# A minibinder against a DUF3343 domain-containing protein

The target is a DUF3343 domain-containing protein from a Nitrospinota bacterium.

Target sequence: MSLCIAVFETTHETLRAEDFFRARDVKFRPVLKPRKIGSACRMALQFDCGEMEKALAAVGDGALSLMAFYRKDEDEWVKTYAR

Starting binder sequence: QAMKYYSDAFTEYHDALKRAVELEFLLAVLEEGLPLPPGHNVSAAEARRLIAAHGRRMAELERQLSPEELAFLAEMRRIIREAYRRDLEARRAQ

Predicted starting complex, target first:
């Protein structure tokens, strides 16, 4: 199981994303965004990378302003999808 | 390596917190005579009632939350409230 996070442009978009992730049955956890990932929003949604396709579908359903998905590799976050 | 999930009480608390902070923002918008955002139709009286209801539910759930969960939710509350404060300030400037 690999850990992914979804990073959105704003806190408002992150909160909206929770509803769309839930509607698509994507298990997620609200987290504080790692400091290494630069953005104005300090919240992100953690999910299993195996659910990437469902997470992308949820982003599409809400037309969410997704910045990127990141996957955790050891102690680093590697961008795995970007707009 | 299993993804840790917060308790059911954490999830319900987070949801109530989210709704309460949004309602506090909407109440401030209404009381300042600013236009409500699209998709919102709430009176000041209804907003106050719902804020109180969410506050009571949150207080009930606190007993089921660990100190770690409570600390995390306090940080989430601060972040969410700051986002709405900035939104309100931007609307005032228009």
């Amino acid at each position: 199981m690999s850990l992914c996070i979804a990073v959105f442009e704003t806190t408002h978009e992150t909160l909206r994303a929770e509803d769309f992730f839930r509607a698509r049955d994507v298990k997620f956890r609200p987290v504080l965004k790692p400091r290494k990932i630069g953005s104005a929003c300090r919240m992100a949604l953690q999910f299993d990378c195996g659910e990437m396709e469902k997470a992308l579908a949820a982003v599409g359903d809400g037309a969410l302003s997704l910045m990127a998905f990141y996957r955790k590799d050891e102690d680093e976050w590697v961008k795995t999808y970007a707009r | 390596q299993a993804m840790k999930y917060y308790s059911d009480a954490f999830t319900e608390y987070h949801d109530a917190l989210k709704r309460a902070v949004e309602l506090e923002f909407l109440l401030a918008v209404l009381e300042e005579g600013l236009p409500l955002p699209p998709g919102h139709n709430v009176s000041a009286a209804e907003a106050r009632r719902l804020i109180a209801a969410h506050g009571r539910r949150m207080a009930e759930l606190e007993r089921q939350l660990s100190p770690e969960e409570l600390a995390f939710l306090a940080e989430m509350r601060r972040i969410i409230r700051e986002a709405y404060r900035r939104d309100l300030e931007a609307r005032r400037a228009q």

Every structure and every change in binding described here is a computed prediction, not a measurement.

## Helices 1 and 3 around target Leu15 and Glu18

The first variant carries His14→Arg in binder helix 1, where the histidine hydrogen-bonds to target Glu18 and rests against Pro30. It is predicted to bind much more weakly than the starting design. No reliable bound arrangement emerges, so contacts cannot explain why a positive charge fares badly beside a glutamate.

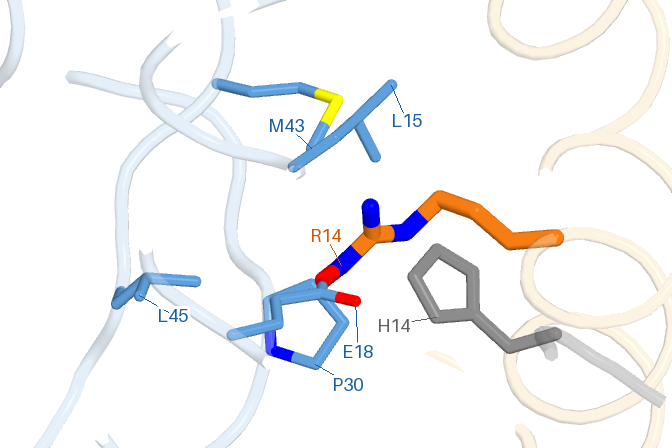
His14→Arg near target Glu18 and Pro30, with the old side chain gray, the new one orange and target residues blue. Dashes in these pictures mark polar contacts in a single prediction; a bond that most other predictions lack is treated as absent in the text.

In helix 3, Ile80→Phe replaces a side chain lying against target Leu15 and Met43. Predicted affinity is lower, and the binder's placement becomes uncertain. The rigid ring may be too bulky for this nonpolar patch.

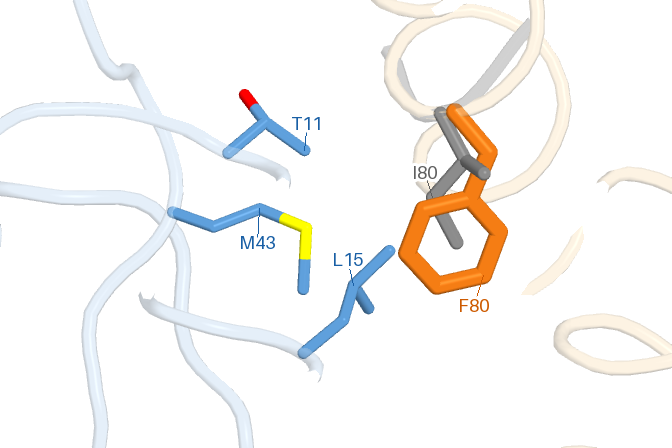
Ile80→Phe, overlaid on the earlier design's pose, with target Thr11, Leu15 and Met43.

His14→Leu puts a hydrocarbon in place of the ring that meets target Glu18 and Pro30. This variant is predicted to bind far worse, with no dependable model of the complex. Leucine cannot hydrogen-bond to the glutamate, a plausible cost.

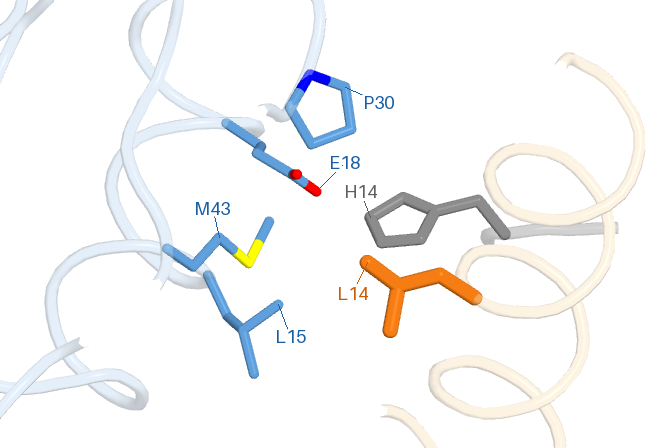
His14→Leu beside target Glu18 and Pro30.

Asp87→Gln removes the charge from a helix 3 residue hydrogen-bonded to target His12. Predicted affinity is essentially unchanged, and aspartate stays. Glutamine makes the bond too, suggesting that a neutral polar group suffices.

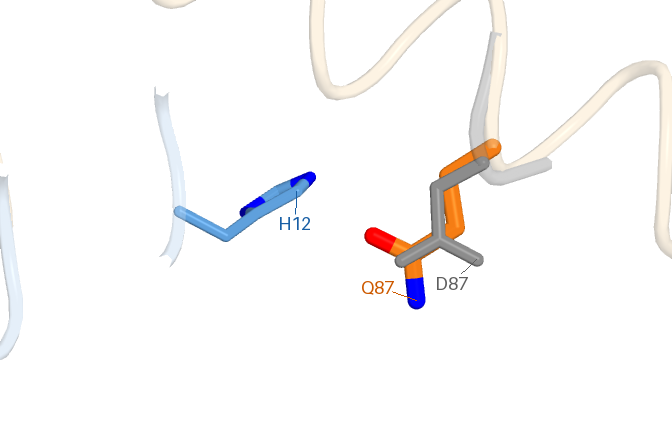
Asp87→Gln beside target His12.

His14→Met offers target Glu18 and Pro30 a flexible chain instead of the histidine ring. The variant is predicted to bind more weakly. Methionine only grazes target Glu18 and Met43, and the hydrogen bond is gone. Elsewhere, binder Lys18 loses its bond to the backbone of target Leu15, binder Arg19 its salt bridge to target Asp19, and binder Ile79 its contact with target Met43. A polar anchor at position 14 may help seat both helices.

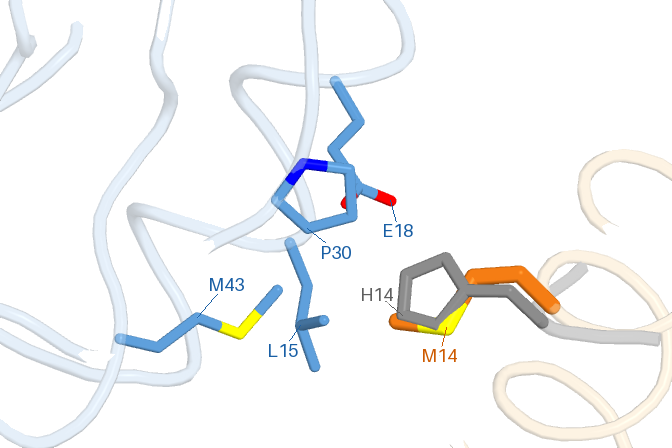
His14→Met among target Leu15, Glu18, Pro30 and Met43.

## Along the target's strands

Phe72→Trp enlarges a helix 3 ring that covers target Pro30, Val31 and Leu32. The variant is predicted to bind about as well as the starting design and is not kept. Of those residues, tryptophan retains only Leu32, while binder Met76 picks up target Pro30, perhaps compensating.

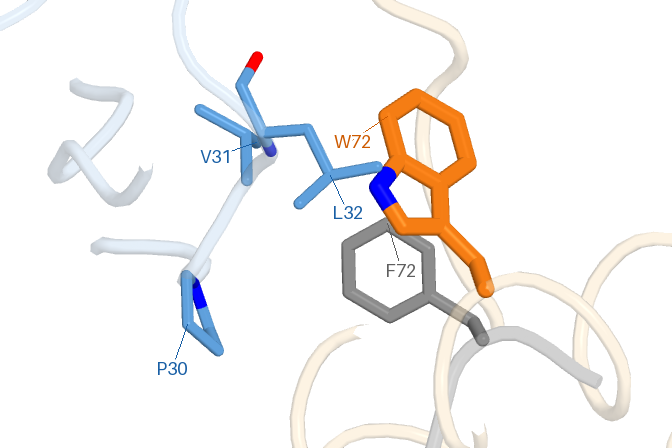
Phe72→Trp with target Pro30, Val31 and Leu32.

In the binder's N-terminal loop, Lys4→Tyr changes a residue that merely brushes target Arg29. Predicted affinity hardly moves, so lysine remains. Tyrosine leans on target Leu3, a contact that apparently adds little.

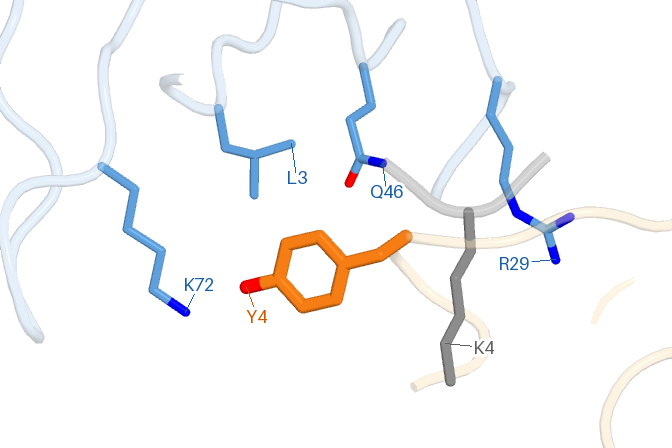
Lys4→Tyr near target Leu3, Arg29 and Gln46.

## The target helix from Leu15 to Asp19

His14→Ile substitutes a branched, nonpolar side chain for the histidine touching target Glu18 and Pro30. Predicted affinity is far lower, and the complex cannot be modelled with confidence. As with leucine and methionine, the glutamate's loss of a hydrogen-bond partner is a likely cause.

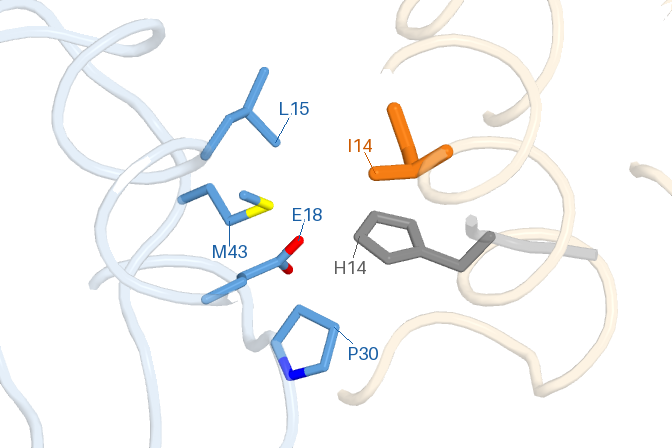
His14→Ile beside target Glu18 and Pro30.

Ile80→Tyr brings a phenol ring to the isoleucine's site against target Leu15 and Met43. The variant is predicted to bind much more weakly, and its geometry is unresolved. Together with the phenylalanine result, this suggests limited room, with burial of the hydroxyl a possible further penalty.

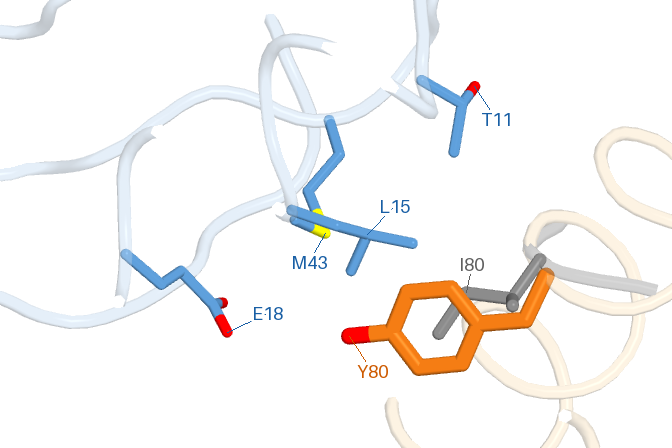
Ile80→Tyr with target Thr11, Leu15, Glu18 and Met43.

Lys18→Met alters a helix 1 residue that lies along target Leu15, hydrogen-bonds to its backbone and forms salt bridges with Glu18 and Asp19, close to the like-charged Arg22. This variant is predicted to bind far worse. Its contacts cannot be assigned reliably, but methionine roughly preserves lysine's shape, which points to the charged amino group as the important loss.

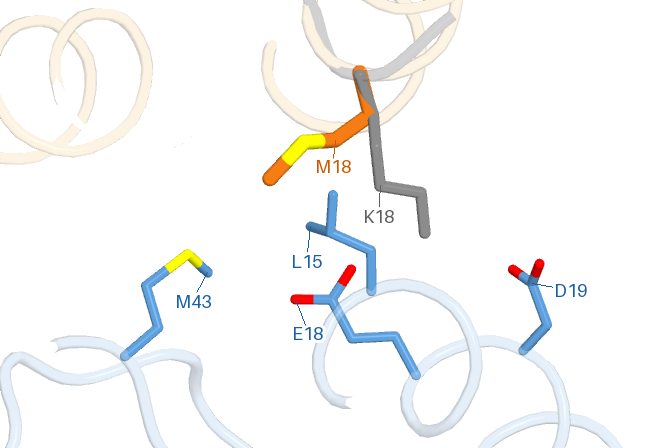
Lys18→Met, overlaid on the earlier design's pose, with target Leu15, Glu18 and Asp19.

## Between target Arg22 and Pro30

The starting sequence, still the best design so far, next receives Thr11→Trp in helix 1, where threonine scarcely reaches target Arg22. The variant is predicted to bind more tightly and becomes the best design so far.

Tryptophan spreads from Arg22 on the target's helix across Phe28, Arg29 and Pro30, and binder Tyr5 also comes to rest on target Phe28. Binder Asp15 no longer sits close to the like-charged target Glu18. The added packing and eased repulsion seem to outweigh the loss of the salt bridge from binder Arg19 to target Asp19 and the hydrogen bond from binder Asp87 to target His12.

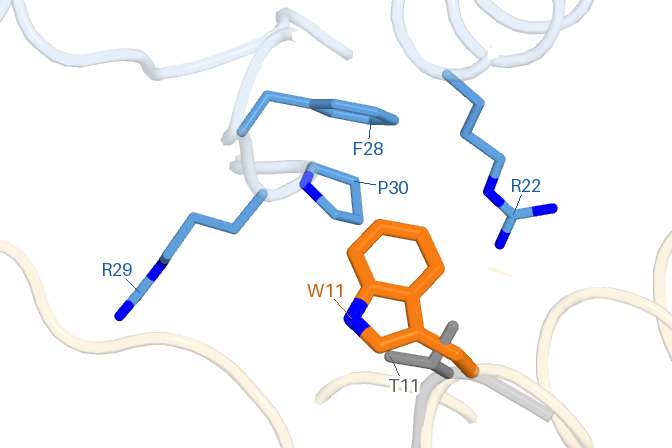
Thr11→Trp with target Arg22, Phe28, Arg29 and Pro30.

On this background, Trp11→Phe shrinks the ring that spans target Arg22, Phe28, Arg29 and Pro30. Predicted affinity is lower, so tryptophan is carried forward. Phenylalanine holds the stretch from Phe28 to Pro30 but misses Arg22. Binder Tyr5 leaves target Phe28, although binder Arg19 regains its salt bridge. The larger indole's advantage probably lies in reaching helix and strand together.

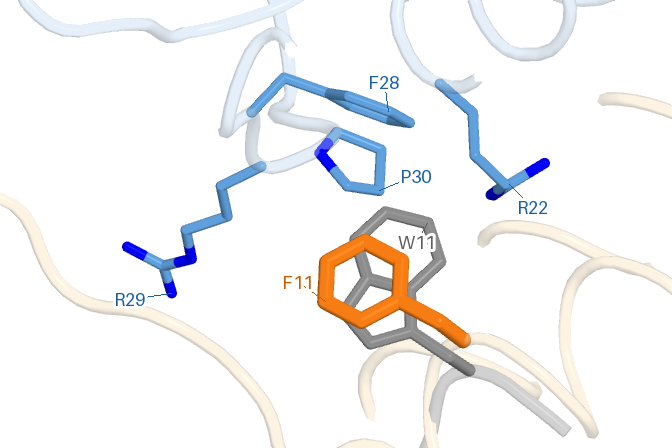
Trp11→Phe with target Arg22, Phe28, Arg29 and Pro30.

## The binder's N-terminal loop

Met3→Phe introduces a ring where methionine nestles against target Leu3, Phe28, Gln46 and Phe47. Predicted binding is much the same, and methionine stays. Phenylalanine keeps those neighbors and adds target Lys27, suggesting that either side chain covers the surface adequately.

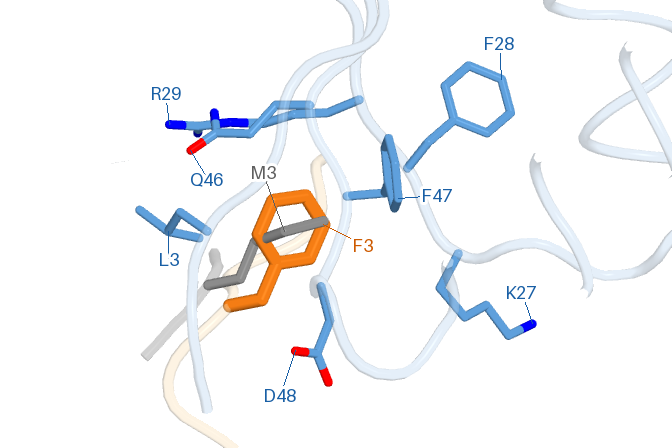
Met3→Phe among target Leu3, Lys27, Phe28, Gln46 and Phe47.

Met3→Tyr presents a hydroxyl-bearing ring to the methionine's patch around target Leu3 and Phe47. The variant is predicted to bind about equally well and is set aside. Tyrosine hydrogen-bonds to the backbone of target Met1 and Ser2 and touches Met1, Leu3 and Asp48, giving up Phe28, Gln46 and Phe47. The exchange appears roughly even.

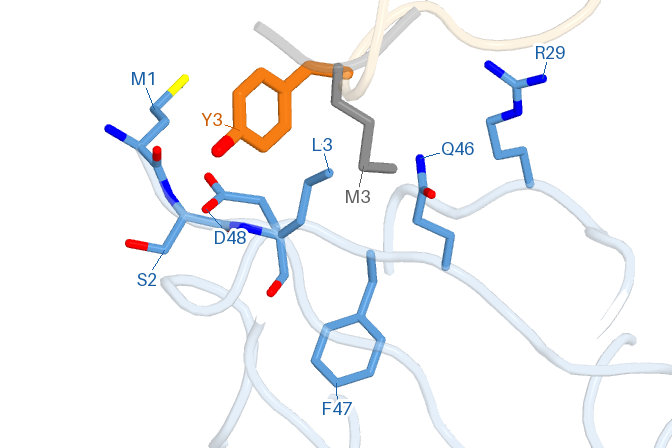
Met3→Tyr near target Met1, Ser2, Leu3 and Asp48.

## Helix 1 opposite target Glu18 and Asp19

Lys18→Tyr replaces the lysine that, in the best design so far, touches target Leu15 and pairs with Glu18 and Asp19. Predicted affinity is much lower, and the model offers no trustworthy placement. Neither tyrosine nor methionine can form salt bridges, so both results suggest a need for positive charge here.

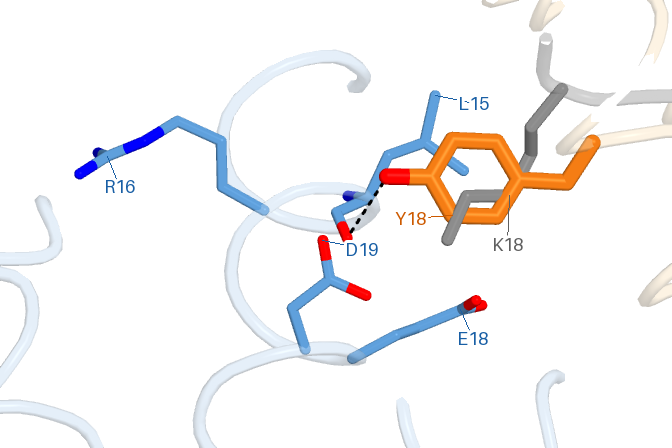
Lys18→Tyr with target Leu15, Arg16, Glu18 and Asp19.

His14→Arg is now made in the design containing Trp11, where the histidine rests on target Glu18 and hydrogen-bonds to it. The variant is predicted to bind much more tightly, and the mutation is kept.

Arginine lies along target Glu18, forms salt bridges with Glu18 and Asp19, and hydrogen-bonds to the backbone of Leu15. These gains presumably outweigh its proximity to the positive target Arg22. Binder Lys18 gives up its bridge to target Glu18, while binder Trp11 trades contact with target Arg29 for Glu18. In helix 3, Phe72 gains contact with target Leu32, and Ile79 with target Thr11.

The same mutation sharply lowers predicted affinity in the starting design, and the backgrounds differ only at position 11. Tryptophan may steady helix 1 so that the flexible arginine can reach the acidic pair, although the contacts do not establish that mechanism.

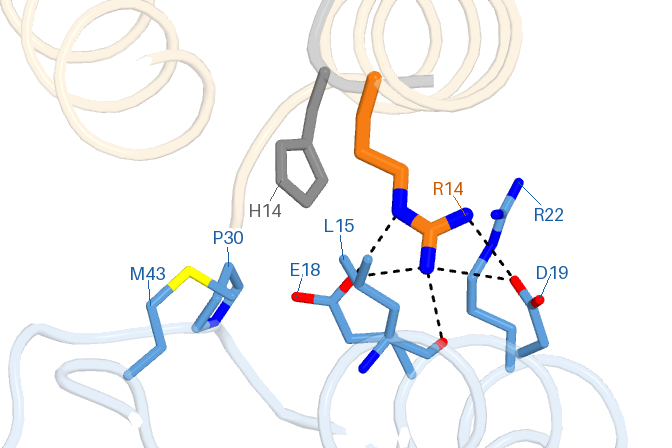
His14→Arg among target Leu15, Glu18, Asp19 and Arg22.

## The whole interface

The best design overall combines Thr11→Trp and His14→Arg. It is predicted to bind far better than the starting design, and its interface is modelled with confidence.

Final binder sequence: QAMKYYSDAFWEYRDALKRAVELEFLLAVLEEGLPLPPGHNVSAAEARRLIAAHGRRMAELERQLSPEELAFLAEMRRIIREAYRRDLEARRAQ

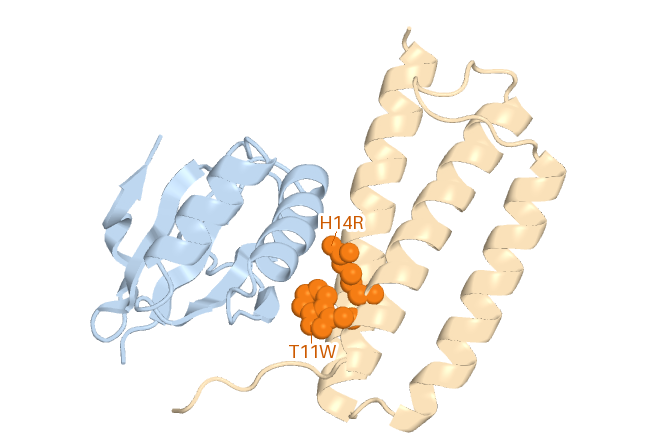
The final complex, with the target pale blue, the binder pale orange and the mutated side chains Trp11 and Arg14 as orange spheres.

The predictions favor a broad aromatic side chain at binder position 11, tryptophan over phenylalanine, to span target Arg22, Phe28 and Pro30. They also favor positive charge opposite target Glu18 and Asp19, supplied by binder Lys18 and, when Trp11 is present, Arg14. With threonine at position 11, histidine is the best residue tried at 14.

In binder helix 3, the models retain nonpolar contacts from Phe72, Met76, Ile79 and Ile80, and prefer isoleucine to either ring tried at position 80. The mutations tried at binder positions 3, 4, 72 and 87 make little predicted difference. The choices to avoid are nonpolar residues at 14, Arg14 alongside binder Thr11, uncharged replacements for Lys18, and aromatic bulk at 80.